Researcher: The target is a 4'-phosphopantetheinyl transferase domain-containing protein from Pneumocystis.

Target sequence: MIRGIGIDIVCTNRIIKIFERRRTFVEKFCKRILRIDEQNTRPDLNDKNRLIFWICTRWAAKEAAFKAINFKQKLRWKDIQICKYENNQPYIQLWNKGKQAEQMKLSISHDGDYVIAFVIW

Starting nanobody: EVQLLESGGGEVQPGGSLRLSCAASGFFIDFYDTSWYRQAPGKQREWVSEIDADGNTKYAESVKGRFTISRDNAKNTLYLQMSSLRAEDTAVYYCAKSETPDPNSPPGHWGQGTLVTVKP

Co-folded model of the target and the binder:
Amino acid sequence: MIRGIGIDIVCTNRIIKIFERRRTFVEKFCKRILRIDEQNTRPDLNDKNRLIFWICTRWAAKEAAFKAINFKQKLRWKDIQICKYENNQPYIQLWNKGKQAEQMKLSISHDGDYVIAFVIW
Amino acid sequence: EVQLLESGGGEVQPGGSLRLSCAASGFFIDFYDTSWYRQAPGKQREWVSEIDADGNTKYAESVKGRFTISRDNAKNTLYLQMSSLRAEDTAVYYCAKSETPDPNSPPGHWGQGTLVTVKP
């Protein structure tokens, strides 16, 4: 039974402009928004396109997860982990009080300057 | 879609009090930094107060001790309690949501504003 759905879209060009305007953006985003195990997947800082895409997919996926839950559970950014199966299929692992909780289905697509994330709870 | 709707403005005498509200939708108010700005006639918009995602508050020097920013996460609403109002507080007050969820992000979305008039 589906308990909720969420969708979010992020424009990569907007995030590129933020990155260029604020040199601490990536560091601060990672520290507040991402779990340590997510931070360890960060692309090379010299590969700007991969870095921006990596940020945008995680941001969109976490926003979509918040929307799917829609205030029915209290969540913080770091309670949501973007993970991949061995075959590179993405999914969301939720965390509660430092322990793994339920998982959510996640689909990510991108075209041109846009990244879209869809989450089923 | 992000929406911010201010209310609670009006006319008040010097020394009076008002409470402004900003009803937010399209985002969770405690996931971003949210703030109040104001714009007096003929002047540039100026920052008044901010509450960050963690609940820490900051104030412009001109309003410290007189204004209190707060939020109600269950109602997804930001507040500005104004007291000891002065003529120079006359302005249109805007609430704002940060552009990104990282710390110290500048405003990315604005409300339409609510007018506060302090009569001489």
């Amino acid at each position: 039974m589906i308990r909720g759905i969420g969708i979010d879209i992020v424009c990569t060009n907007r995030i590129i402009k933020i990155f260029e305007r604020r040199r601490t953006f990536v560091e601060k985003f990672c520290k507040r928004i991402l779990r340590i195990d997510e931070q360890n997947t960060r692309p090379d800082l010299n590969d700007k396109n991969r870095l921006i895409f990596w940020i945008c997919t995680r941001w969109a996926a976490k926003e979509a997860a918040f929307k799917a839950i829609n205030f029915k559970q209290k969540l913080r950014w770091k309670d949501i982990q973007i993970c991949k199966y061995e075959n590179n299929q993405p999914y969301i692992q939720l965390w509660n009080k430092g322990k793994q909780a339920e998982q959510m289905k996640l689909s990510i697509s991108h075209d041109g300057d846009y990244v879209i994330a869809f989450v089923i709870w | 879609e992000v929406q911010l709707l201010e209310s609670g403005g009006g006319e008040v005498q010097p020394g009076g009090s008002l409470r402004l509200s900003c009803a937010a939708s399209g985002f969770f108010i405690d996931f971003y930094d949210t703030s109040w700005y104001r714009q007096a006639p003929g002047k540039q918009r100026e920052w008044v107060s901010e509450i960050d995602a963690d609940g820490n508050t900051k104030y412009a020097e001109s309003v410290k001790g007189r204004f209190t920013i707060s939020r109600d996460n269950a109602k997804n609403t930001l507040y500005l309690q104004m007291s000891s109002l002065r003529a120079e507080d006359t302005a249109v007050y805007y609430c704002a949501k940060s552009e990104t969820p990282d710390p110290n992000s500048p405003p990315g979305h604005w409300g339409q504003g609510t007018l506060v008039t302090v009569k001489p």

Modeller: All structures, and all verdicts on whether binding rises, falls or holds, are computed rather than measured.

Researcher: Numbering sequentially along each chain, what do the nanobody mutations Y32F in CDR1 and P106Q in CDR3 do?

Modeller: The mutant comes out far behind in the prediction, so the starting design remains the parent. The binder's Tyr32 hydrogen-bonds to target Trp59 and Glu63 and packs against Glu63 and Trp77, while its Pro106 rests on target Arg22. Phenylalanine lacks the hydroxyl for those bonds, a plausible cost, but the mutant has no reliable pose and neither mutation is isolated.

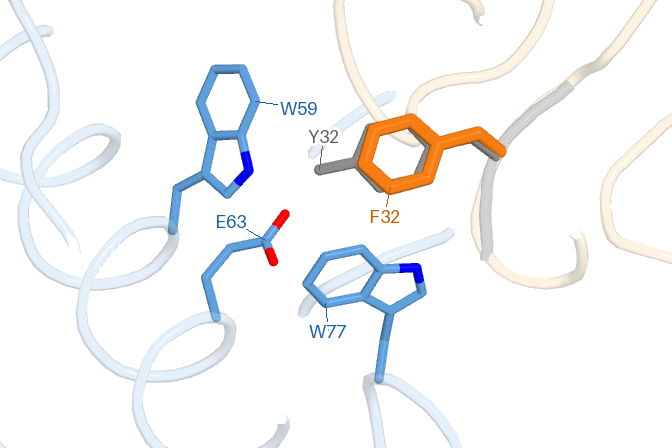
Y32F overlaid on the parent's pose near Trp59, Glu63 and Trp77, with the old side chain gray, the new one orange and target residues blue. Each close-up shows one of several predicted models, with close polar atoms joined by dashes; only those that persist from model to model count as bonds in the text.

Researcher: What about D54E, in CDR2?

Modeller: Predicted affinity is essentially unchanged, and the parent stays. The binder's Asp54 only grazes target Arg32, and the longer glutamate finds no lasting partner, which suggests that the position contributes little in this parent.

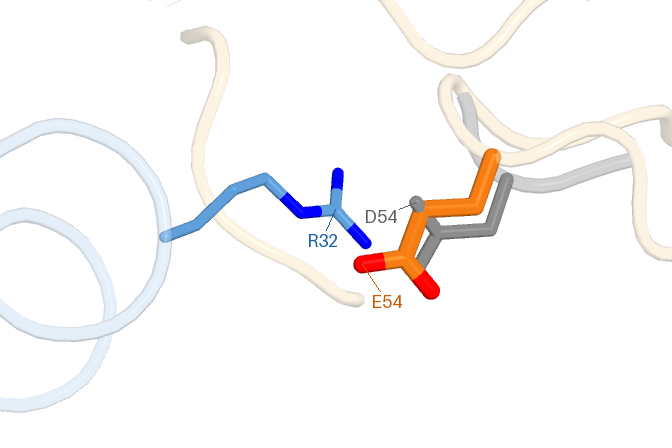
D54E beside target Arg32.

Researcher: And S105R, in CDR3?

Modeller: Predicted affinity decreases sharply. The binder's Ser105 merely brushes target Arg22, so lost contacts hardly explain it, and the mutant cannot be placed with confidence. A long, positive side chain may be crowded or repelled beside that target arginine.

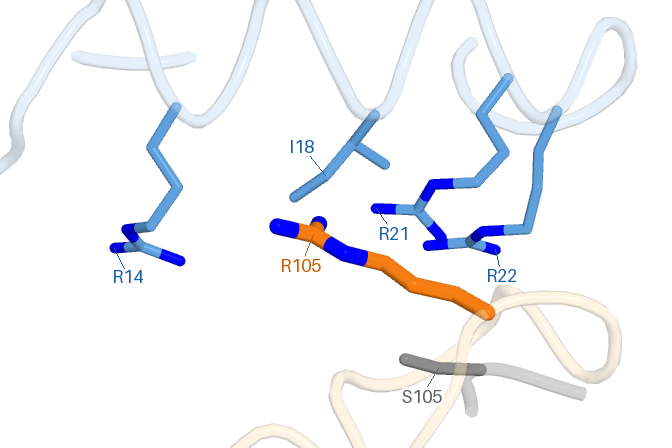
S105R overlaid on the parent's pose near target Arg14, Ile18, Arg21 and Arg22.

Researcher: How does D102P fare in the same loop?

Modeller: It falls far behind in the prediction, with no dependable pose. The binder's Asp102 forms a salt bridge with target Arg22 and lies against Phe25, Lys28 and Phe29. Proline removes the charge and constrains the backbone, and either could be responsible.

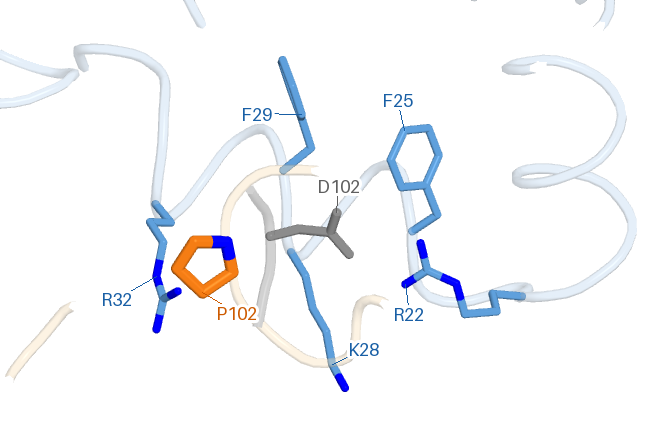
D102P overlaid on the parent's pose among target Arg22, Phe25, Lys28, Phe29 and Arg32.

Researcher: What if CDR2 takes A53Y and D54K together?

Modeller: The prediction puts them about level with the parent, which is kept. Binder Ala53 and Asp54 each skim target Arg32. In the mutant, Tyr53 packs against that arginine while Lys54 holds no steady contact. The added packing brings no net gain in this pairing.

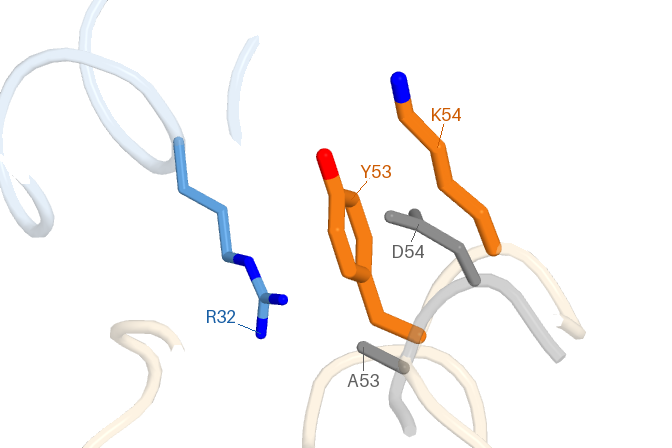
A53Y and D54K beside target Arg32.

Researcher: How about F28L in CDR1 with P101D in CDR3?

Modeller: There is a large decrease in predicted affinity, and no trustworthy pose. The binder's Phe28 lies against target Phe66, Asn70 and Phe71. Its Pro101 nestles among target Phe29, Ile33, Trp59 and Trp77, with a backbone hydrogen bond to Arg32. Leucine gives up an aromatic face, and aspartate brings charge to a hydrophobic patch, so both could contribute.

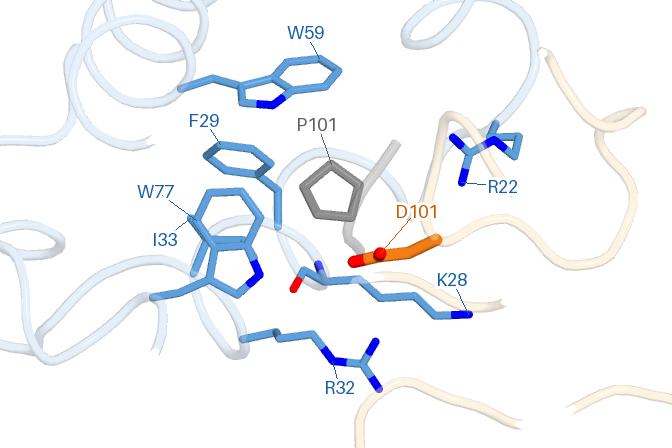
P101D overlaid on the parent's pose near target Phe29, Arg32, Ile33, Trp59 and Trp77.

Researcher: What happens with Y32K and D102Q?

Modeller: This mutant comes out far behind in the prediction, and its placement is uncertain. Lysine cannot reproduce the ring and hydroxyl that binder Tyr32 presents to target Trp59, Glu63 and Trp77. Glutamine lacks the charge that pairs binder Asp102 with target Arg22. The two likely costs cannot be separated.

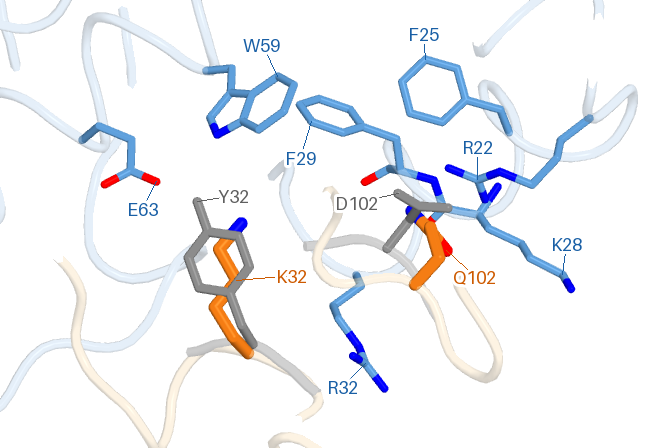
Y32K and D102Q overlaid on the parent's pose near target Arg22, Phe25, Lys28, Trp59 and Glu63.

Researcher: And F28Y with D102E?

Modeller: Predicted affinity increases, and this mutant becomes the parent. The binder's Tyr28 keeps the packing against target Phe66 and Phe71, though not Asn70. Its Glu102 retains aspartate's salt bridge to target Arg22 and the contacts with Phe25, Lys28 and Phe29. A longer acid may reach its partner more comfortably, but the contacts do not explain the gain or assign it to either mutation.

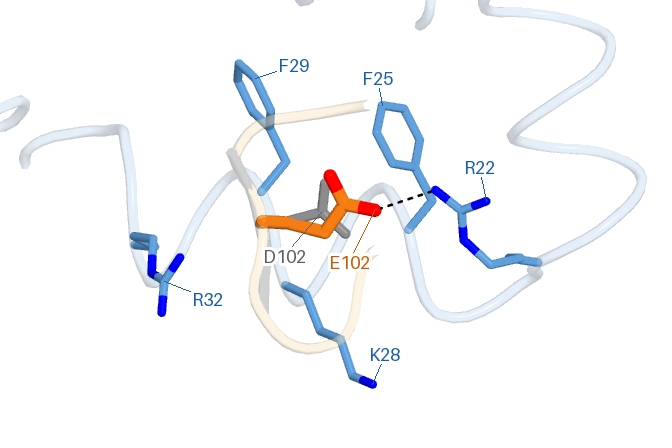
D102E among target Arg22, Phe25, Lys28, Phe29 and Arg32.

Researcher: What does P101D do alone on this parent?

Modeller: Predicted affinity decreases steeply, and no convincing pose emerges. The ring of binder Pro101 suits the nonpolar surface of target Phe29, Ile33, Trp59 and Trp77. Aspartate would have to shed water to sit there, and it probably loosens the loop as well. This mutation is damaging even without F28L.

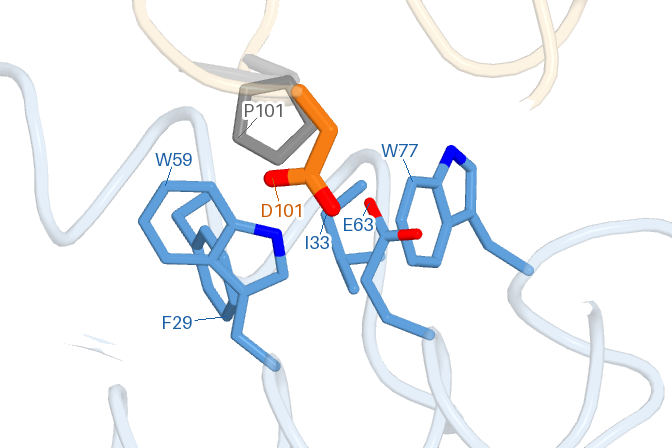
P101D overlaid on the parent's pose among target Phe29, Ile33, Trp59, Glu63 and Trp77.

Researcher: How do F31M in CDR1 and P106L in CDR3 compare?

Modeller: Predicted affinity holds about steady, and neither is carried forward. Like phenylalanine, binder Met31 packs against target Phe66 and Trp77 and hydrogen-bonds to Trp77 through its backbone. Binder Leu106 trades proline's packing against target Arg22 for a glancing contact with Arg21. New hydrogen bonds join the binder's Pro103 backbone to target Arg22 and its Asn104 to target Lys28. Neither original ring seems essential, although these bonds may compensate.

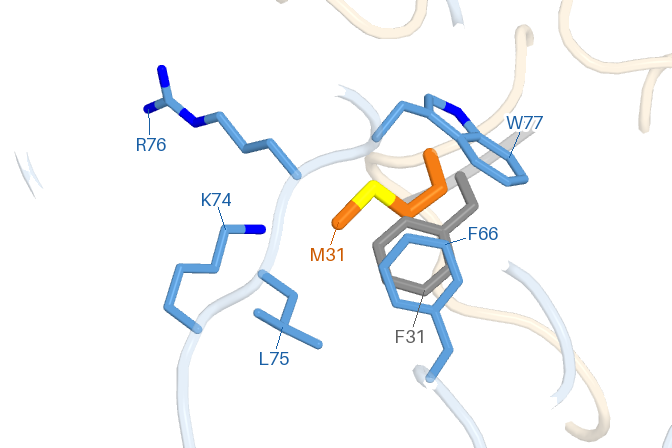
F31M near target Phe66, Lys74, Leu75, Arg76 and Trp77.

Researcher: What about D33T in CDR1 with N104Y in CDR3?

Modeller: The pair comes out behind in the prediction. Binder Asp33 has a salt bridge to target Arg32, whereas Thr33 has no stable contact. Binder Asn104 only brushes target Lys28, and Tyr104 does little more with Arg22 and Lys28. The binder's Pro101 also loses its backbone bond to target Arg32, and its Glu102 no longer packs against target Phe29. A weaker hold on Arg32 is a plausible cause, though neither mutation is tested alone.

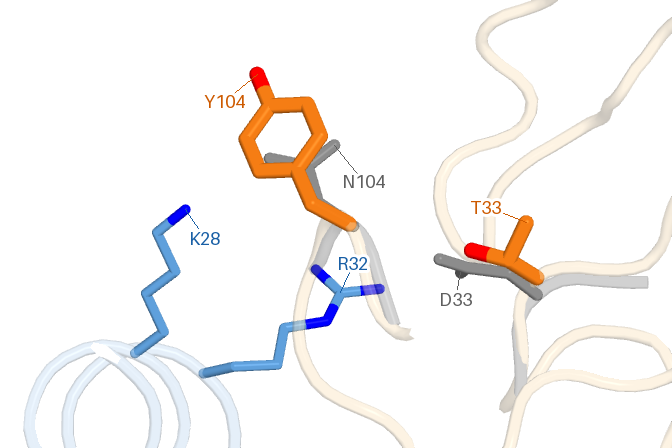
D33T and N104Y beside target Lys28 and Arg32.

Researcher: And E102W?

Modeller: The prediction leaves it far behind, without a reliable pose. Tryptophan might seem suited to target Phe25 and Phe29, but it is bulky and cannot replace the salt bridge from binder Glu102 to target Arg22. Together with the proline and glutamine mutants, this suggests that the position needs an acid.

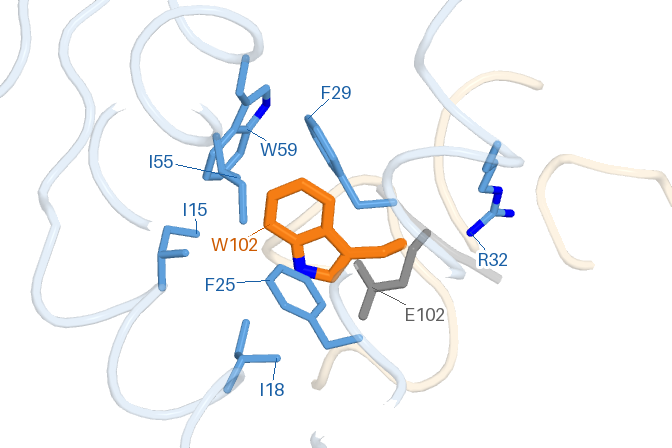
E102W near target Ile15, Ile18, Phe25, Phe29 and Trp59.

Researcher: What does T100D do in CDR3?

Modeller: It causes a large decrease in predicted affinity. The binder's Thr100 hydrogen-bonds to target Arg22 and sits against Phe25 and Trp59. The mutant's pose is uncertain, but those aromatic neighbours probably accommodate a small, neutral residue better than a carboxylate, even with an arginine nearby.

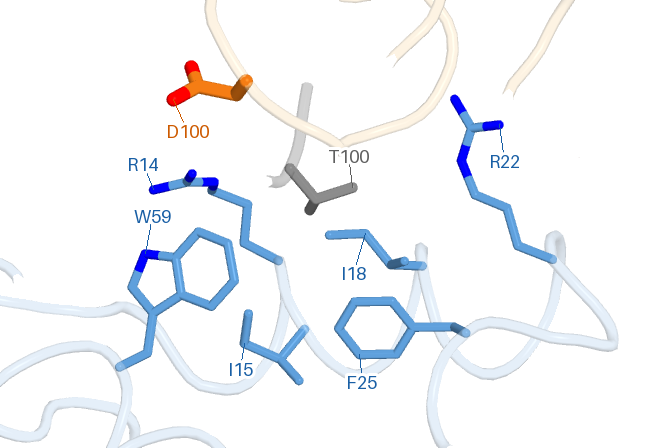
T100D near target Arg14, Ile18, Arg22, Phe25 and Trp59.

Researcher: How about P101Q and P103Q together?

Modeller: They come out far behind in the prediction, with no well-defined pose. Binder Pro101 occupies the hydrophobic patch around target Phe29 and Trp59, while binder Pro103 leans on target Lys28 and Arg32. Flexible, polar glutamines may sacrifice both packing and loop shape. The share due to P103Q is unknown.

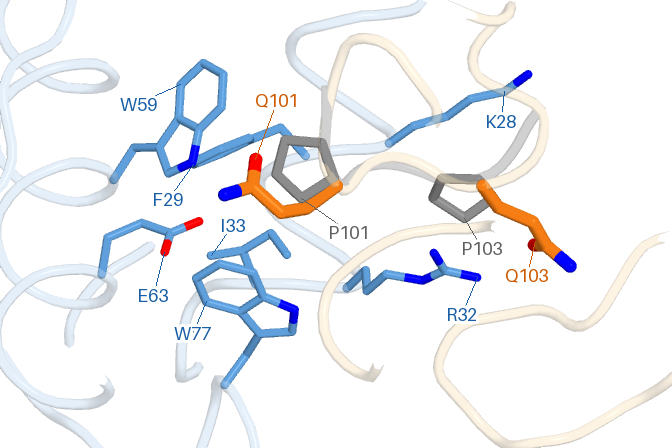
P101Q and P103Q overlaid on the parent's pose near target Lys28, Phe29, Arg32, Trp59 and Trp77.

Researcher: And T100E with P106Y?

Modeller: Predicted affinity decreases greatly, and the mutant cannot be positioned reliably. Binder Thr100's fit against target Phe25 and Trp59 is at stake, as is binder Pro106's against target Arg22. The result agrees with T100D in suggesting that an acid is unwelcome at position 100, although the bulky tyrosine may contribute.

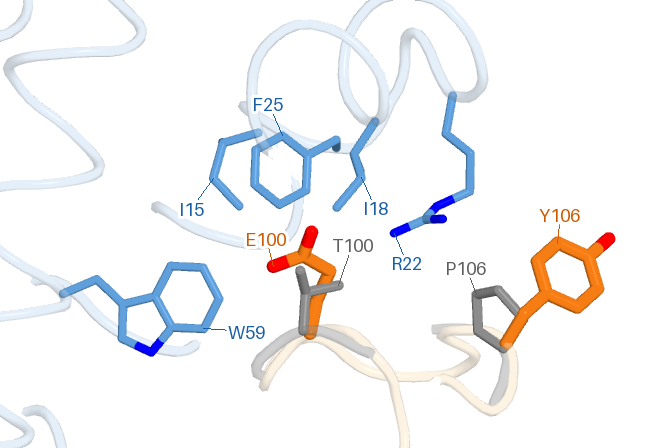
T100E and P106Y overlaid on the parent's pose near target Ile18, Arg22, Phe25 and Trp59.

Researcher: What happens with N104D and P106Q?

Modeller: This mutant comes out ahead in the prediction and becomes the parent. Where binder Asn104 hardly reaches target Lys28, Asp104 forms a salt bridge with it. Binder Gln106 gives up proline's packing against target Arg22 and just grazes Arg21. The new charge pair is the likeliest explanation, though it is not isolated. Tolerance of P106Q here also points toward Y32F as the problem in the first mutant, albeit on a different parent.

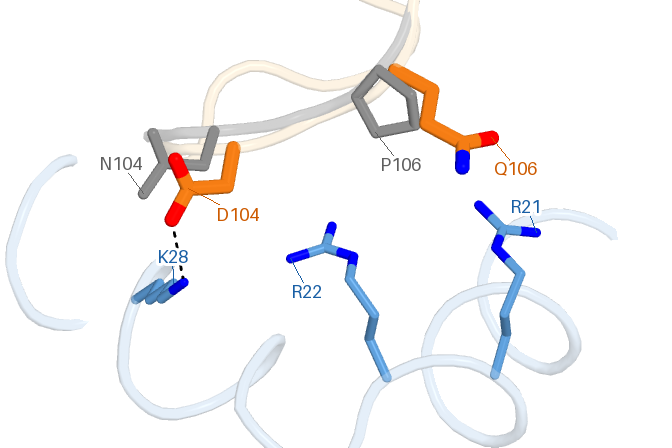
N104D and P106Q beside target Arg21, Arg22 and Lys28.

Researcher: How do F31Y in CDR1 and E99R in CDR3 fare?

Modeller: Predicted affinity decreases sharply, leaving no credible pose. In this parent, binder Phe31 packs against target Phe66, Leu75, Arg76 and Trp77, where an added hydroxyl might fit poorly. Binder Glu99 rests on target Ile18 and pairs with Arg21, so arginine could turn attraction into repulsion. Either mutation may be responsible.

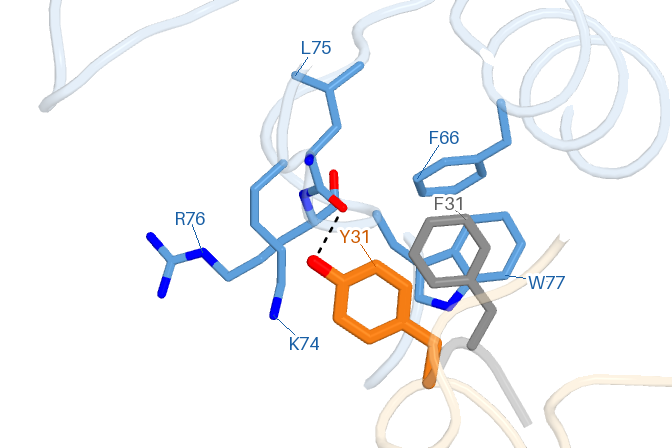
F31Y near target Phe66, Lys74, Leu75, Arg76 and Trp77.

Researcher: And F31V alone?

Modeller: Predicted affinity increases, and the mutation is kept. Binder Val31 no longer packs against target Leu75 and Arg76, but retains Phe66, Trp77 and the backbone bond to Trp77. Target Arg76 gains a salt bridge with binder Asp30 and backbone hydrogen bonds with binder Asp30 and Ala53. A salt bridge that this parent's Asp54 makes with target Arg32 is lost. The smaller side chain may give Arg76 room to settle against its new partners.

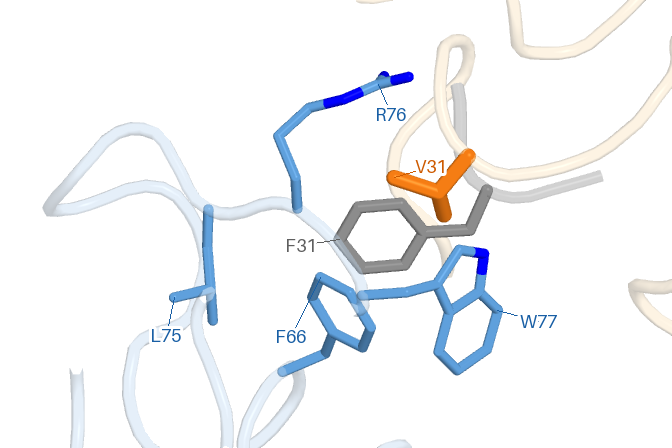
F31V near target Phe66, Leu75, Arg76 and Trp77.

Researcher: Which design ranks highest overall?

Modeller: The one carrying F28Y, F31V, D102E, N104D and P106Q. It comes out far ahead of the start in the prediction, with a confidently modelled interface.

Its sequence: EVQLLESGGGEVQPGGSLRLSCAASGFYIDVYDTSWYRQAPGKQREWVSEIDADGNTKYAESVKGRFTISRDNAKNTLYLQMSSLRAEDTAVYYCAKSETPEPDSQPGHWGQGTLVTVKP

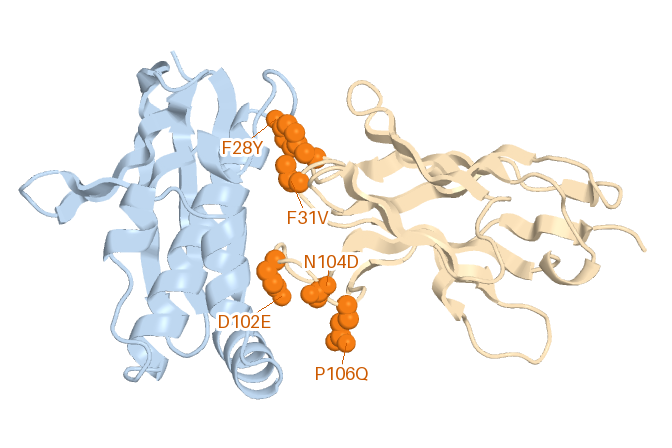
The final complex, with the target pale blue, the binder pale orange and side chains that differ from the start as orange spheres.

Researcher: What does this target want from a binder?

Modeller: The predictions favor a nonpolar core bordered by well-placed acids. In CDR3, that means a small, neutral Thr100 against target Trp59, and Pro101 among target Phe29, Ile33, Trp59 and Trp77, with binder Pro103 alongside. In CDR1, they favor an aromatic residue at 28 against target Phe66 and Phe71, a hydrophobic residue at 31, preferably compact valine, and Tyr32 bonding to target Trp59 and Glu63.

Around that core, binder Asp30, Asp33, Glu102 and Asp104 pair with target Arg76, Arg32, Arg22 and Lys28, respectively. Binder Glu99 pairs with target Arg21 or, in the final design, Arg14. Binder positions 53, 54 and 106 appear more tolerant.

The predictions argue against acids at 100 or 101, losing the acid at 102, and arginine at 105. Less directly, the paired mutations warn against replacing binder Tyr32 or Asp33, or reversing the charge at 99. Negative charge is favored where it meets a target arginine or lysine without intruding on the hydrophobic core.